A binder for this site had to cover exposed hydrocarbon side chains on a helix and a neighbouring strand while accommodating the charged groups around them, which are costly to bury without a partner. The target was a RelE/StbE family mRNA interferase toxin of a type II toxin-antitoxin system from Leptolyngbyaceae, and the binder was a nanobody. All structures and outcomes described here were predicted by computation, not measured.

Target sequence: MAYRVEFKTEALAEIERLSPTNQERVLRKIRWLGDHFEQLTPQALTGNLSGLFKLRIGDYRSLYSFNDETELITIHRIGHRSGIYL

Starting nanobody: DVQLQASGGGSVQAGGSLRLSCVASQNFLDFSLLGWYRQVPGSQRERVALIFGSFKIAAGSVEGRFTISRDNAKNSIYLQMNNLKPEDSAVYYCRAKGDKSYWGQGTQVTVSS

This is the structural model for those sequences.
Amino acid sequence: MAYRVEFKTEALAEIERLSPTNQERVLRKIRWLGDHFEQLTPQALTGNLSGLFKLRIGDYRSLYSFNDETELITIHRIGHRSGIYL
Amino acid sequence: DVQLQASGGGSVQAGGSLRLSCVASQNFLDFSLLGWYRQVPGSQRERVALIFGSFKIAAGSVEGRFTISRDNAKNSIYLQMNNLKPEDSAVYYCRAKGDKSYWGQGTQVTVSS
């Protein structure tokens, strides 16, 4: 069963700044996350990012939260692994 | 250069509907992002609705009321605007982005109470 995906404004801006190739890769993986979420074990973050989860997309990461009652994934951040956890 | 022409604006009473159109001079398949933005004088241009890969995204303030669509055969995108409110009054701009970003010249929407 597919979860719906929404994007916070900050995440949309971050995606808009990516190259067209990286935008396509990122959006395809996020679609996959929504489509397969019931069968996945979310990878939780720790520390000051506790409450968020990560999706690995090559050298990029997407930070997200989810709500099982509404079947909704919310994308909070998208960026390069070297800087996104700051 | 890509040219975008926006149309369909006008004046309506609150609760009314409008449909905006944006026609591109070349194939929309070359663009990773298509969408509508709006701007009130003195404010920043804000996102309204986007087509973005396989996603359609609407700003929370228009969710459920505005629907973006595309027609590849006509190189066009549309914004169906229902249950319009005075707060929706703005100049609406269409956008197509690939490596570069192209903007329409805008169409005015005015909603009176």
């Amino acid at each position: 069963m597919a979860y719906r995906v929404e994007f916070k404004t900050e995440a949309l801006a971050e995606i808009e700044r990516l190259s067209p190739t990286n935008q396509e890769r990122v959006l395809r993986k996020i679609r996959w996350l929504g489509d397969h979420f019931e069968q996945l074990t979310p990878q939780a973050l720790t520390g000051n990012l506790s409450g968020l989860f990560k999706l690995r997309i090559g050298d990029y990461r997407s930070l997200y939260s989810f709500n099982d009652e509404t079947e909704l994934i919310t994308i909070h951040r998208i960026g390069h692994r070297s800087g996104i956890y700051l | 250069d890509v040219q975008l022409q926006a149309s369909g604006g006008g004046s309506v009473q609150a609760g009314g509907s409008l449909r905006l159109s944006c026609v591109a001079s070349q194939n929309f398949l070359d663009f990773s992002l298509l969408g509508w933005y709006r701007q009130v004088p003195g404010s920043q241009r804000e996102r309204v609705a986007l087509i973005f890969g396989s996603f359609k995204i609407a700003a929370g303030s228009v969710e459920g009321r505005f629907t973006i669509s595309r027609d590849n055969a006509k190189n066009s995108i549309y914004l169906q605007m229902n249950n319009l409110k005075p707060e929706d009054s703005a100049v609406y701009y269409c956008r197509a982005k690939g490596d570069k970003s192209y903007w329409g010249q805008g169409t005015q929407v005015t909603v009176s109470s």

Residues are numbered sequentially along each chain, not by an antibody scheme. Each round made one or two swaps in the working design, the best nanobody up to that point, and was judged against it.

## Round 1: Positions 32 and 52

The nanobody received arginine in place of Ser32 in CDR1 and tyrosine in place of Phe52 in CDR2. The serine had hydrogen-bonded to target Gln23, and the phenylalanine had rested against target Leu12, Ile15 and Leu27. Computed binding went down, and the variant could not be placed reliably. A bulky cation or a hydroxyl among nonpolar groups could each have been responsible. The starting design was kept.

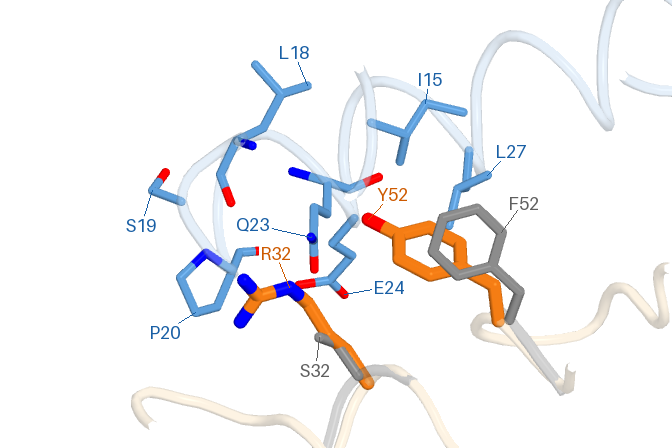
Arg32 and Tyr52, superposed on the earlier pose near target Ile15, Gln23 and Leu27, with old side chains gray, new ones orange and target residues blue. Here and below, any dashes link polar atoms that lie close in one sampled model; the discussion ignores those that don't recur across predictions.

## Round 2: Positions 95 and 97

CDR3 took tyrosine in place of Arg95 and threonine in place of Lys97. The arginine had formed a salt bridge with target Glu16, and the lysine a hydrogen bond to its backbone. Predicted affinity was lower, with no dependable binding geometry. Removing both positive charges near an acid was a plausible cause, though the swaps' shares were unknown.

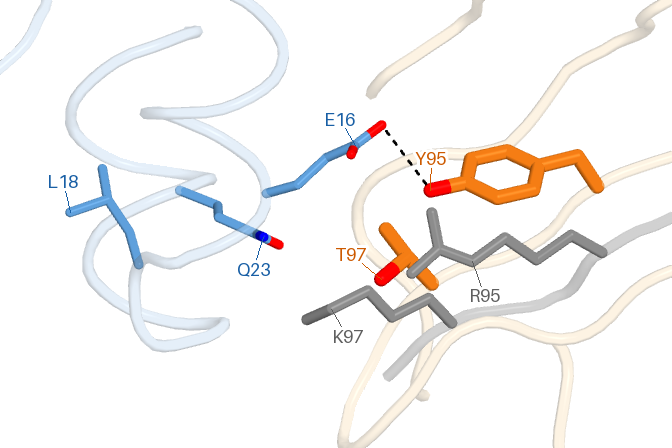
Tyr95 and Thr97 with target Glu16, Leu18 and Gln23.

## Round 3: Position 54

Isoleucine went in place of Ser54, a CDR2 residue hydrogen-bonded to target Arg31 through both side-chain and backbone interactions. The swap was predicted to be damaging, and the complex became uncertain. Isoleucine has no hydroxyl, and its branched side chain may also have disturbed the backbone bond.

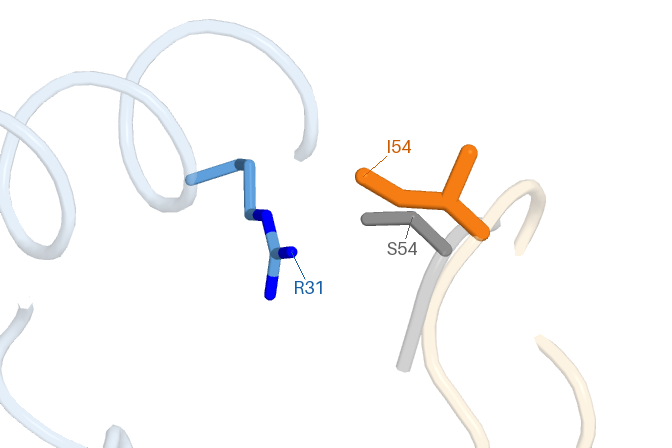
Isoleucine in place of Ser54, with target Arg31.

## Round 4: Position 53

Tryptophan was put in place of Gly53 in CDR2, which had only grazed target Leu27. Predicted binding was weaker, and no clear docking emerged. There may have been no room for an indole, or the loop may have needed a backbone shape that glycine adopts easily.

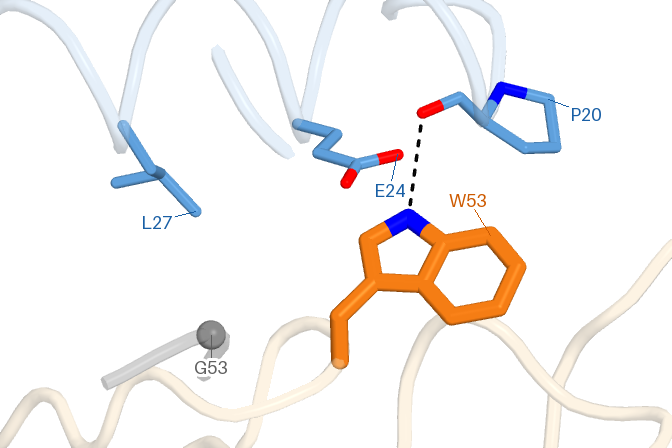
Tryptophan in place of Gly53, with target Pro20, Glu24 and Leu27.

## Round 5: Position 52

This round tried histidine in place of Phe52, the ring lying on target Leu12, Ile15 and Leu27. It was predicted to weaken binding and left the nanobody's placement in doubt. Like tyrosine earlier, histidine brought polar atoms to a hydrocarbon surface, where they probably found no partners.

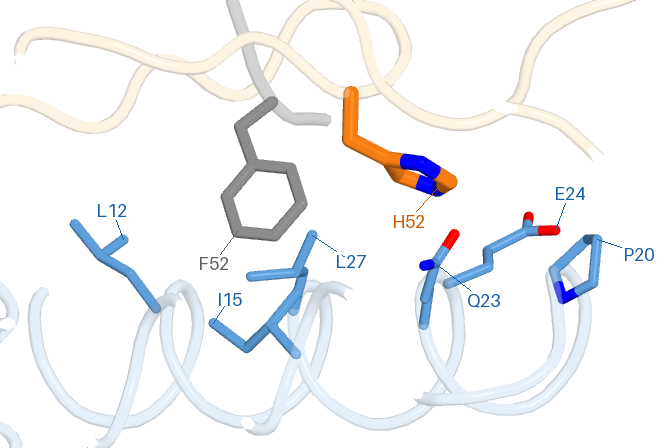
Histidine in place of Phe52, with target residues including Leu12, Ile15 and Leu27.

## Round 6: Position 95

Histidine stood in place of Arg95, the salt-bridge partner of target Glu16. Computed binding went down, without a trustworthy model of the complex. Shorter and mostly neutral, histidine was unlikely to reproduce the ion pair. Lys97 was still present, so changing the arginine alone was enough to do harm.

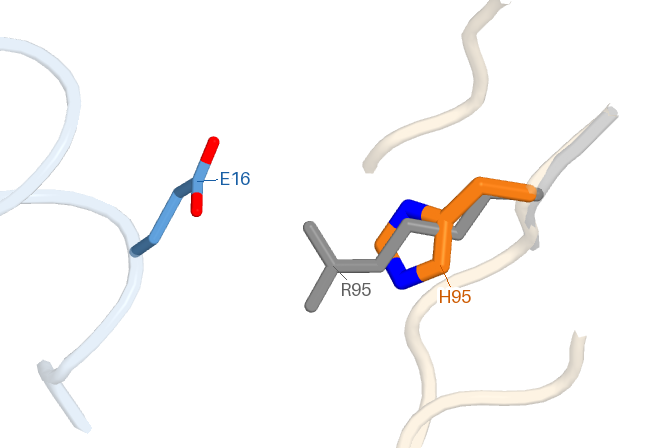
Histidine in place of Arg95, superposed on the earlier pose beside target Glu16.

## Round 7: Position 55

The swap was threonine in place of Phe55. This CDR2 ring had spanned target Val5 and Phe7 on the strand and Leu27, Ile30 and Arg31 on the helix. Predicted affinity was lower, and the orientation of the nanobody was unresolved. A small polar side chain presumably left much of this hydrophobic patch uncovered.

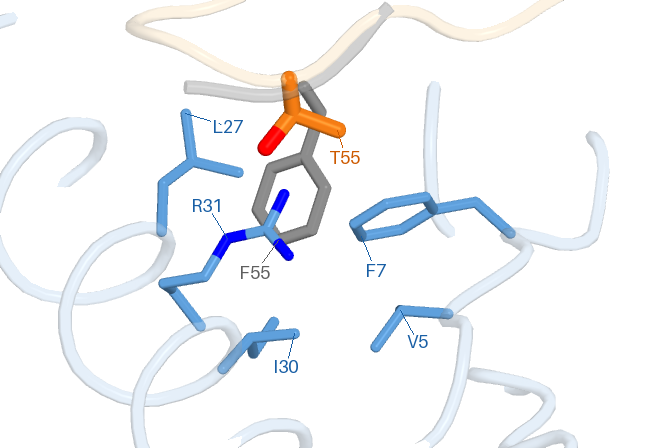
Threonine in place of Phe55, superposed on the earlier pose with target Val5, Phe7, Leu27, Ile30 and Arg31.

## Round 8: Position 55

Next came methionine in place of Phe55, in the same patch between the target's strand and helix. This was predicted to be damaging and gave no reliable complex. Methionine is long and nonpolar, but its flexible chain probably could not stand in for a flat, rigid ring.

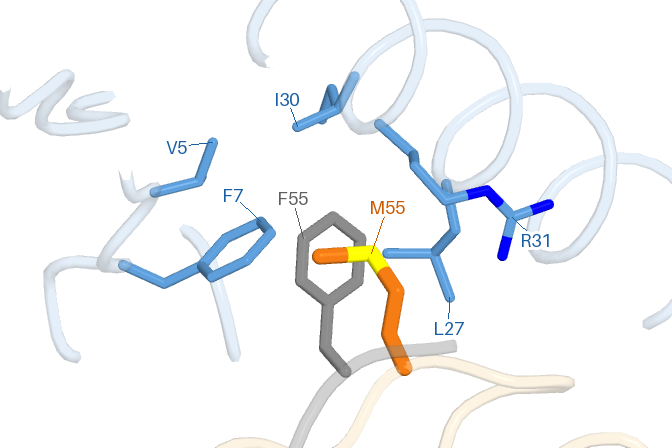
Methionine in place of Phe55, with target Val5, Phe7, Leu27, Ile30 and Arg31.

## Round 9: Position 54

Tryptophan was tried in place of Ser54, the hydrogen-bonding partner of target Arg31. Predicted binding was weaker, and the arrangement of the chains was uncertain. An indole can stack against arginine, but nothing indicated that it did. Together with the isoleucine result, this suggested a need for small size, a hydroxyl, or both.

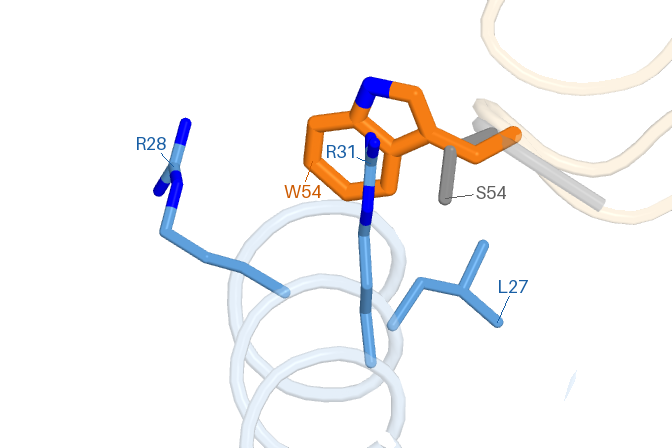
Tryptophan in place of Ser54, with target Leu27, Arg28 and Arg31.

## Round 10: Position 55

Leucine went in place of Phe55, whose ring lay against target Phe7 and the surrounding patch. Computed binding went down, again without a credible placement. Since threonine, methionine and leucine had all fallen short, the patch seemed to require the breadth of an aromatic ring. The starting nanobody remained the working design.

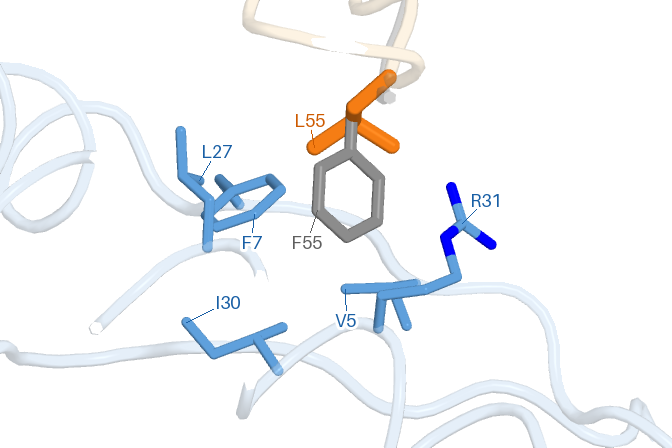
Leucine in place of Phe55, superposed on the earlier pose with target Val5, Phe7, Leu27, Ile30 and Arg31.

## Round 11: Positions 32 and 57

This variant had asparagine in place of Ser32 and valine in place of Ile57 in CDR2. The serine had bonded to target Gln23, and the isoleucine had touched target Phe7 and Leu12. Predicted affinity was higher, and the variant became the working design.

Asn32 kept the bond to Gln23, nestled against that residue and added a hydrogen bond to the backbone of target Pro20. Val57 touched only Phe7. The amide's longer reach offered a possible explanation, but neither swap was made alone.

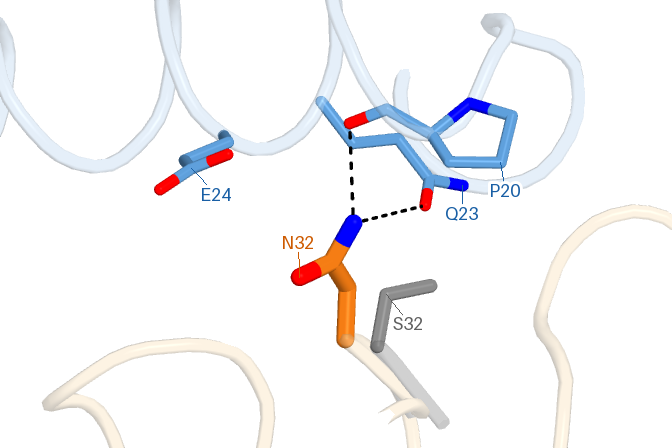
Asparagine in place of Ser32, with target Pro20, Gln23 and Glu24.

## Round 12: Position 33

Glycine was put in place of Leu33, a CDR1 residue leaning on target Glu16. The swap was predicted to be tolerated, with about the same outcome, and was not carried forward.

Gly33 made no lasting contact, and the nanobody shifted. Its Leu50 met target Glu16, Phe52 met Gln23, and Phe55 met Glu24. Meanwhile, Asn32 lost its bond to target Pro20 and its packing against Gln23, and Phe52 left target Leu12. The gains apparently offset the losses.

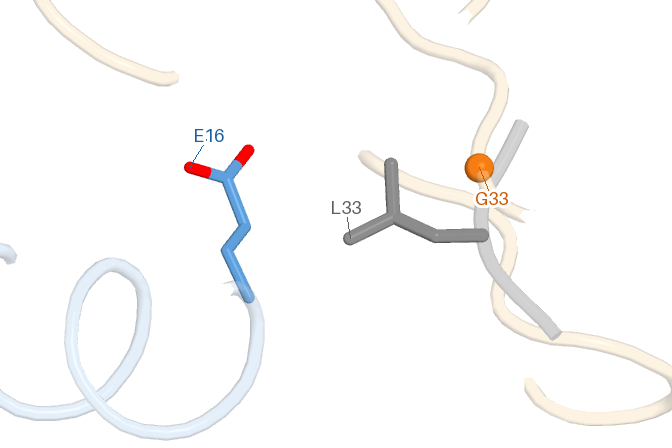
Glycine in place of Leu33, with target Glu16.

## Round 13: Position 99

CDR3 received tyrosine in place of Asp99, which had lain against target Pro20. Computed binding went up, and the swap joined the working design. Tyr99 touched the same proline, so the gain likely came from a better chemical match: an aromatic face stacks well on a proline ring, whereas a carboxylate prefers water.

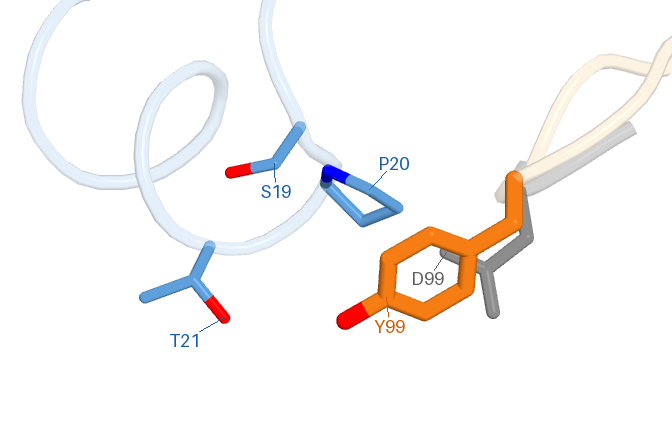
Tyrosine in place of Asp99, with target Ser19, Pro20 and Thr21.

## Round 14: Position 52

Leucine was tried in place of Phe52, which by then touched target Leu12, Ile15, Glu16 and Leu27. Predicted binding was much stronger, and this became the working design.

Leu52 contacted only Ile15 and Leu27, and the nanobody's Asn32 lost its hydrogen bond to target Gln23, so the contacts did not explain the gain. Perhaps a compact aliphatic group fitted this spot better than a ring while remaining nonpolar, unlike histidine or tyrosine.

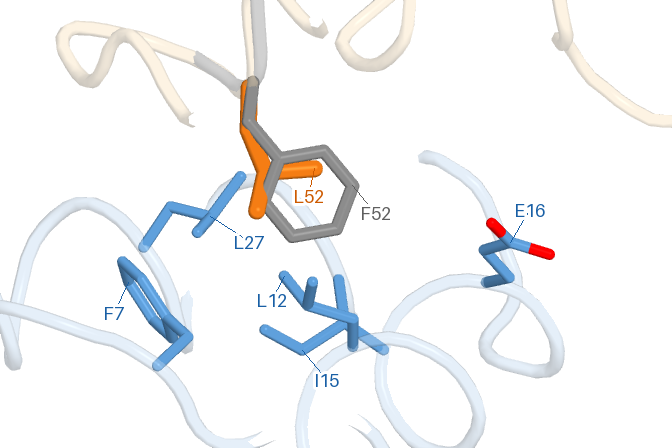
Leucine in place of Phe52, with target Phe7, Leu12, Ile15, Glu16 and Leu27.

## Round 15: Position 98

Glutamate went in place of Gly98, a CDR3 residue that had just brushed target Pro20. Predicted affinity was essentially unchanged, and glycine was retained. Glu98 lay against the proline, and the bond from nanobody Asn32 to target Gln23 returned. These additions may have been too minor to matter, or were offset by partly shielding a charge from water.

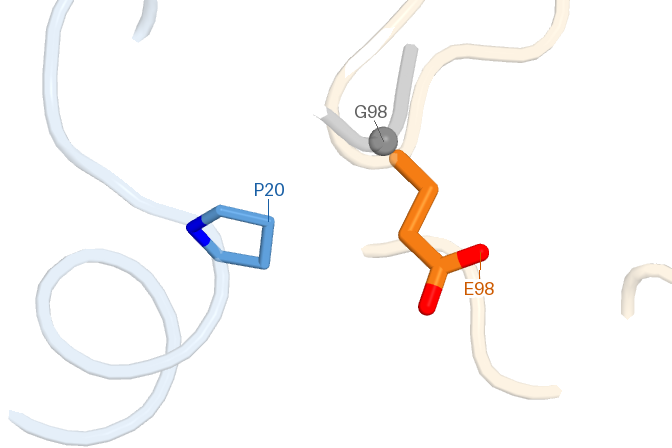
Glutamate in place of Gly98, with target Pro20.

## Round 16: Position 57

The original isoleucine was restored in place of Val57, which now touched both target Phe7 and Leu12. Computed binding stayed about level, and valine was kept. Ile57 met the same residues, so either branched side chain seemed adequate. This pointed toward Asn32 as the source of the gain in round 11, although the surrounding design had since changed.

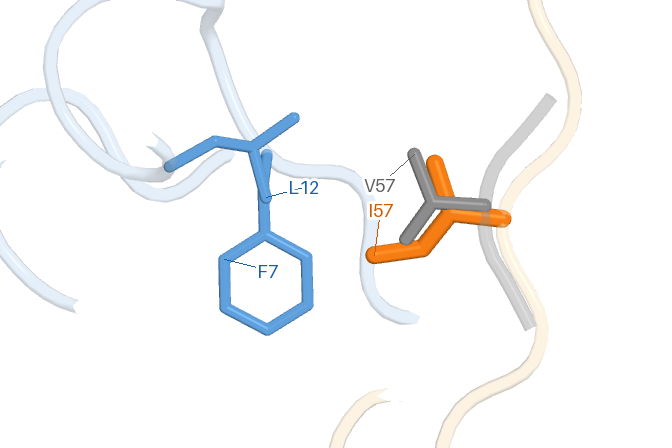
Isoleucine in place of Val57, with target Phe7 and Leu12.

The best design overall came from round 14 and carried Asn32, Leu52, Val57 and Tyr99. Its interface was modelled with confidence, and its predicted binding was much stronger than that of the start.

Final nanobody: DVQLQASGGGSVQAGGSLRLSCVASQNFLDFNLLGWYRQVPGSQRERVALILGSFKVAAGSVEGRFTISRDNAKNSIYLQMNNLKPEDSAVYYCRAKGYKSYWGQGTQVTVSS

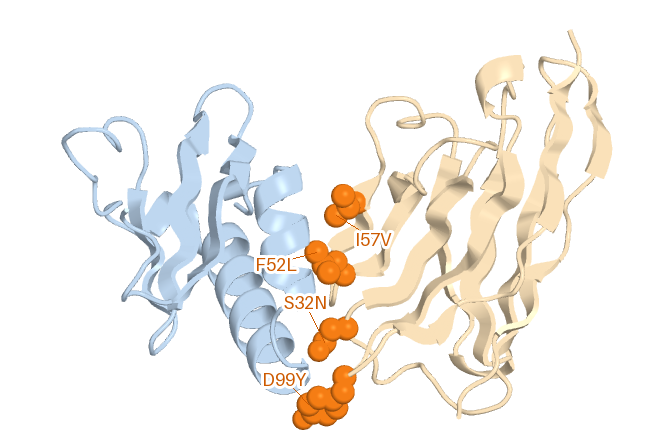
The final complex, with the target pale blue, the nanobody pale orange and side chains that differ from the start as orange spheres.

For this target, the predictions favored a nonpolar centre with a different shape at each position. They called for phenylalanine at nanobody position 55 over target Val5, Phe7, Leu27, Ile30 and Arg31, leucine at 52 against Ile15 and Leu27, and valine or isoleucine at 57 against Phe7 and Leu12. Around that centre, they favored the nanobody's Ser54 bonded to target Arg31 and its Arg95 paired with target Glu16, with Lys97 alongside. Target Pro20 was best served by tyrosine at 99 and probably by asparagine at 32.

Positions 33 and 98 accepted the swaps tried, without predicted benefit. The changes to avoid, by these predictions, were polar rings at 52, bulk at 53 or 54, smaller nonaromatic side chains at 55, and loss of the positive charge at 95.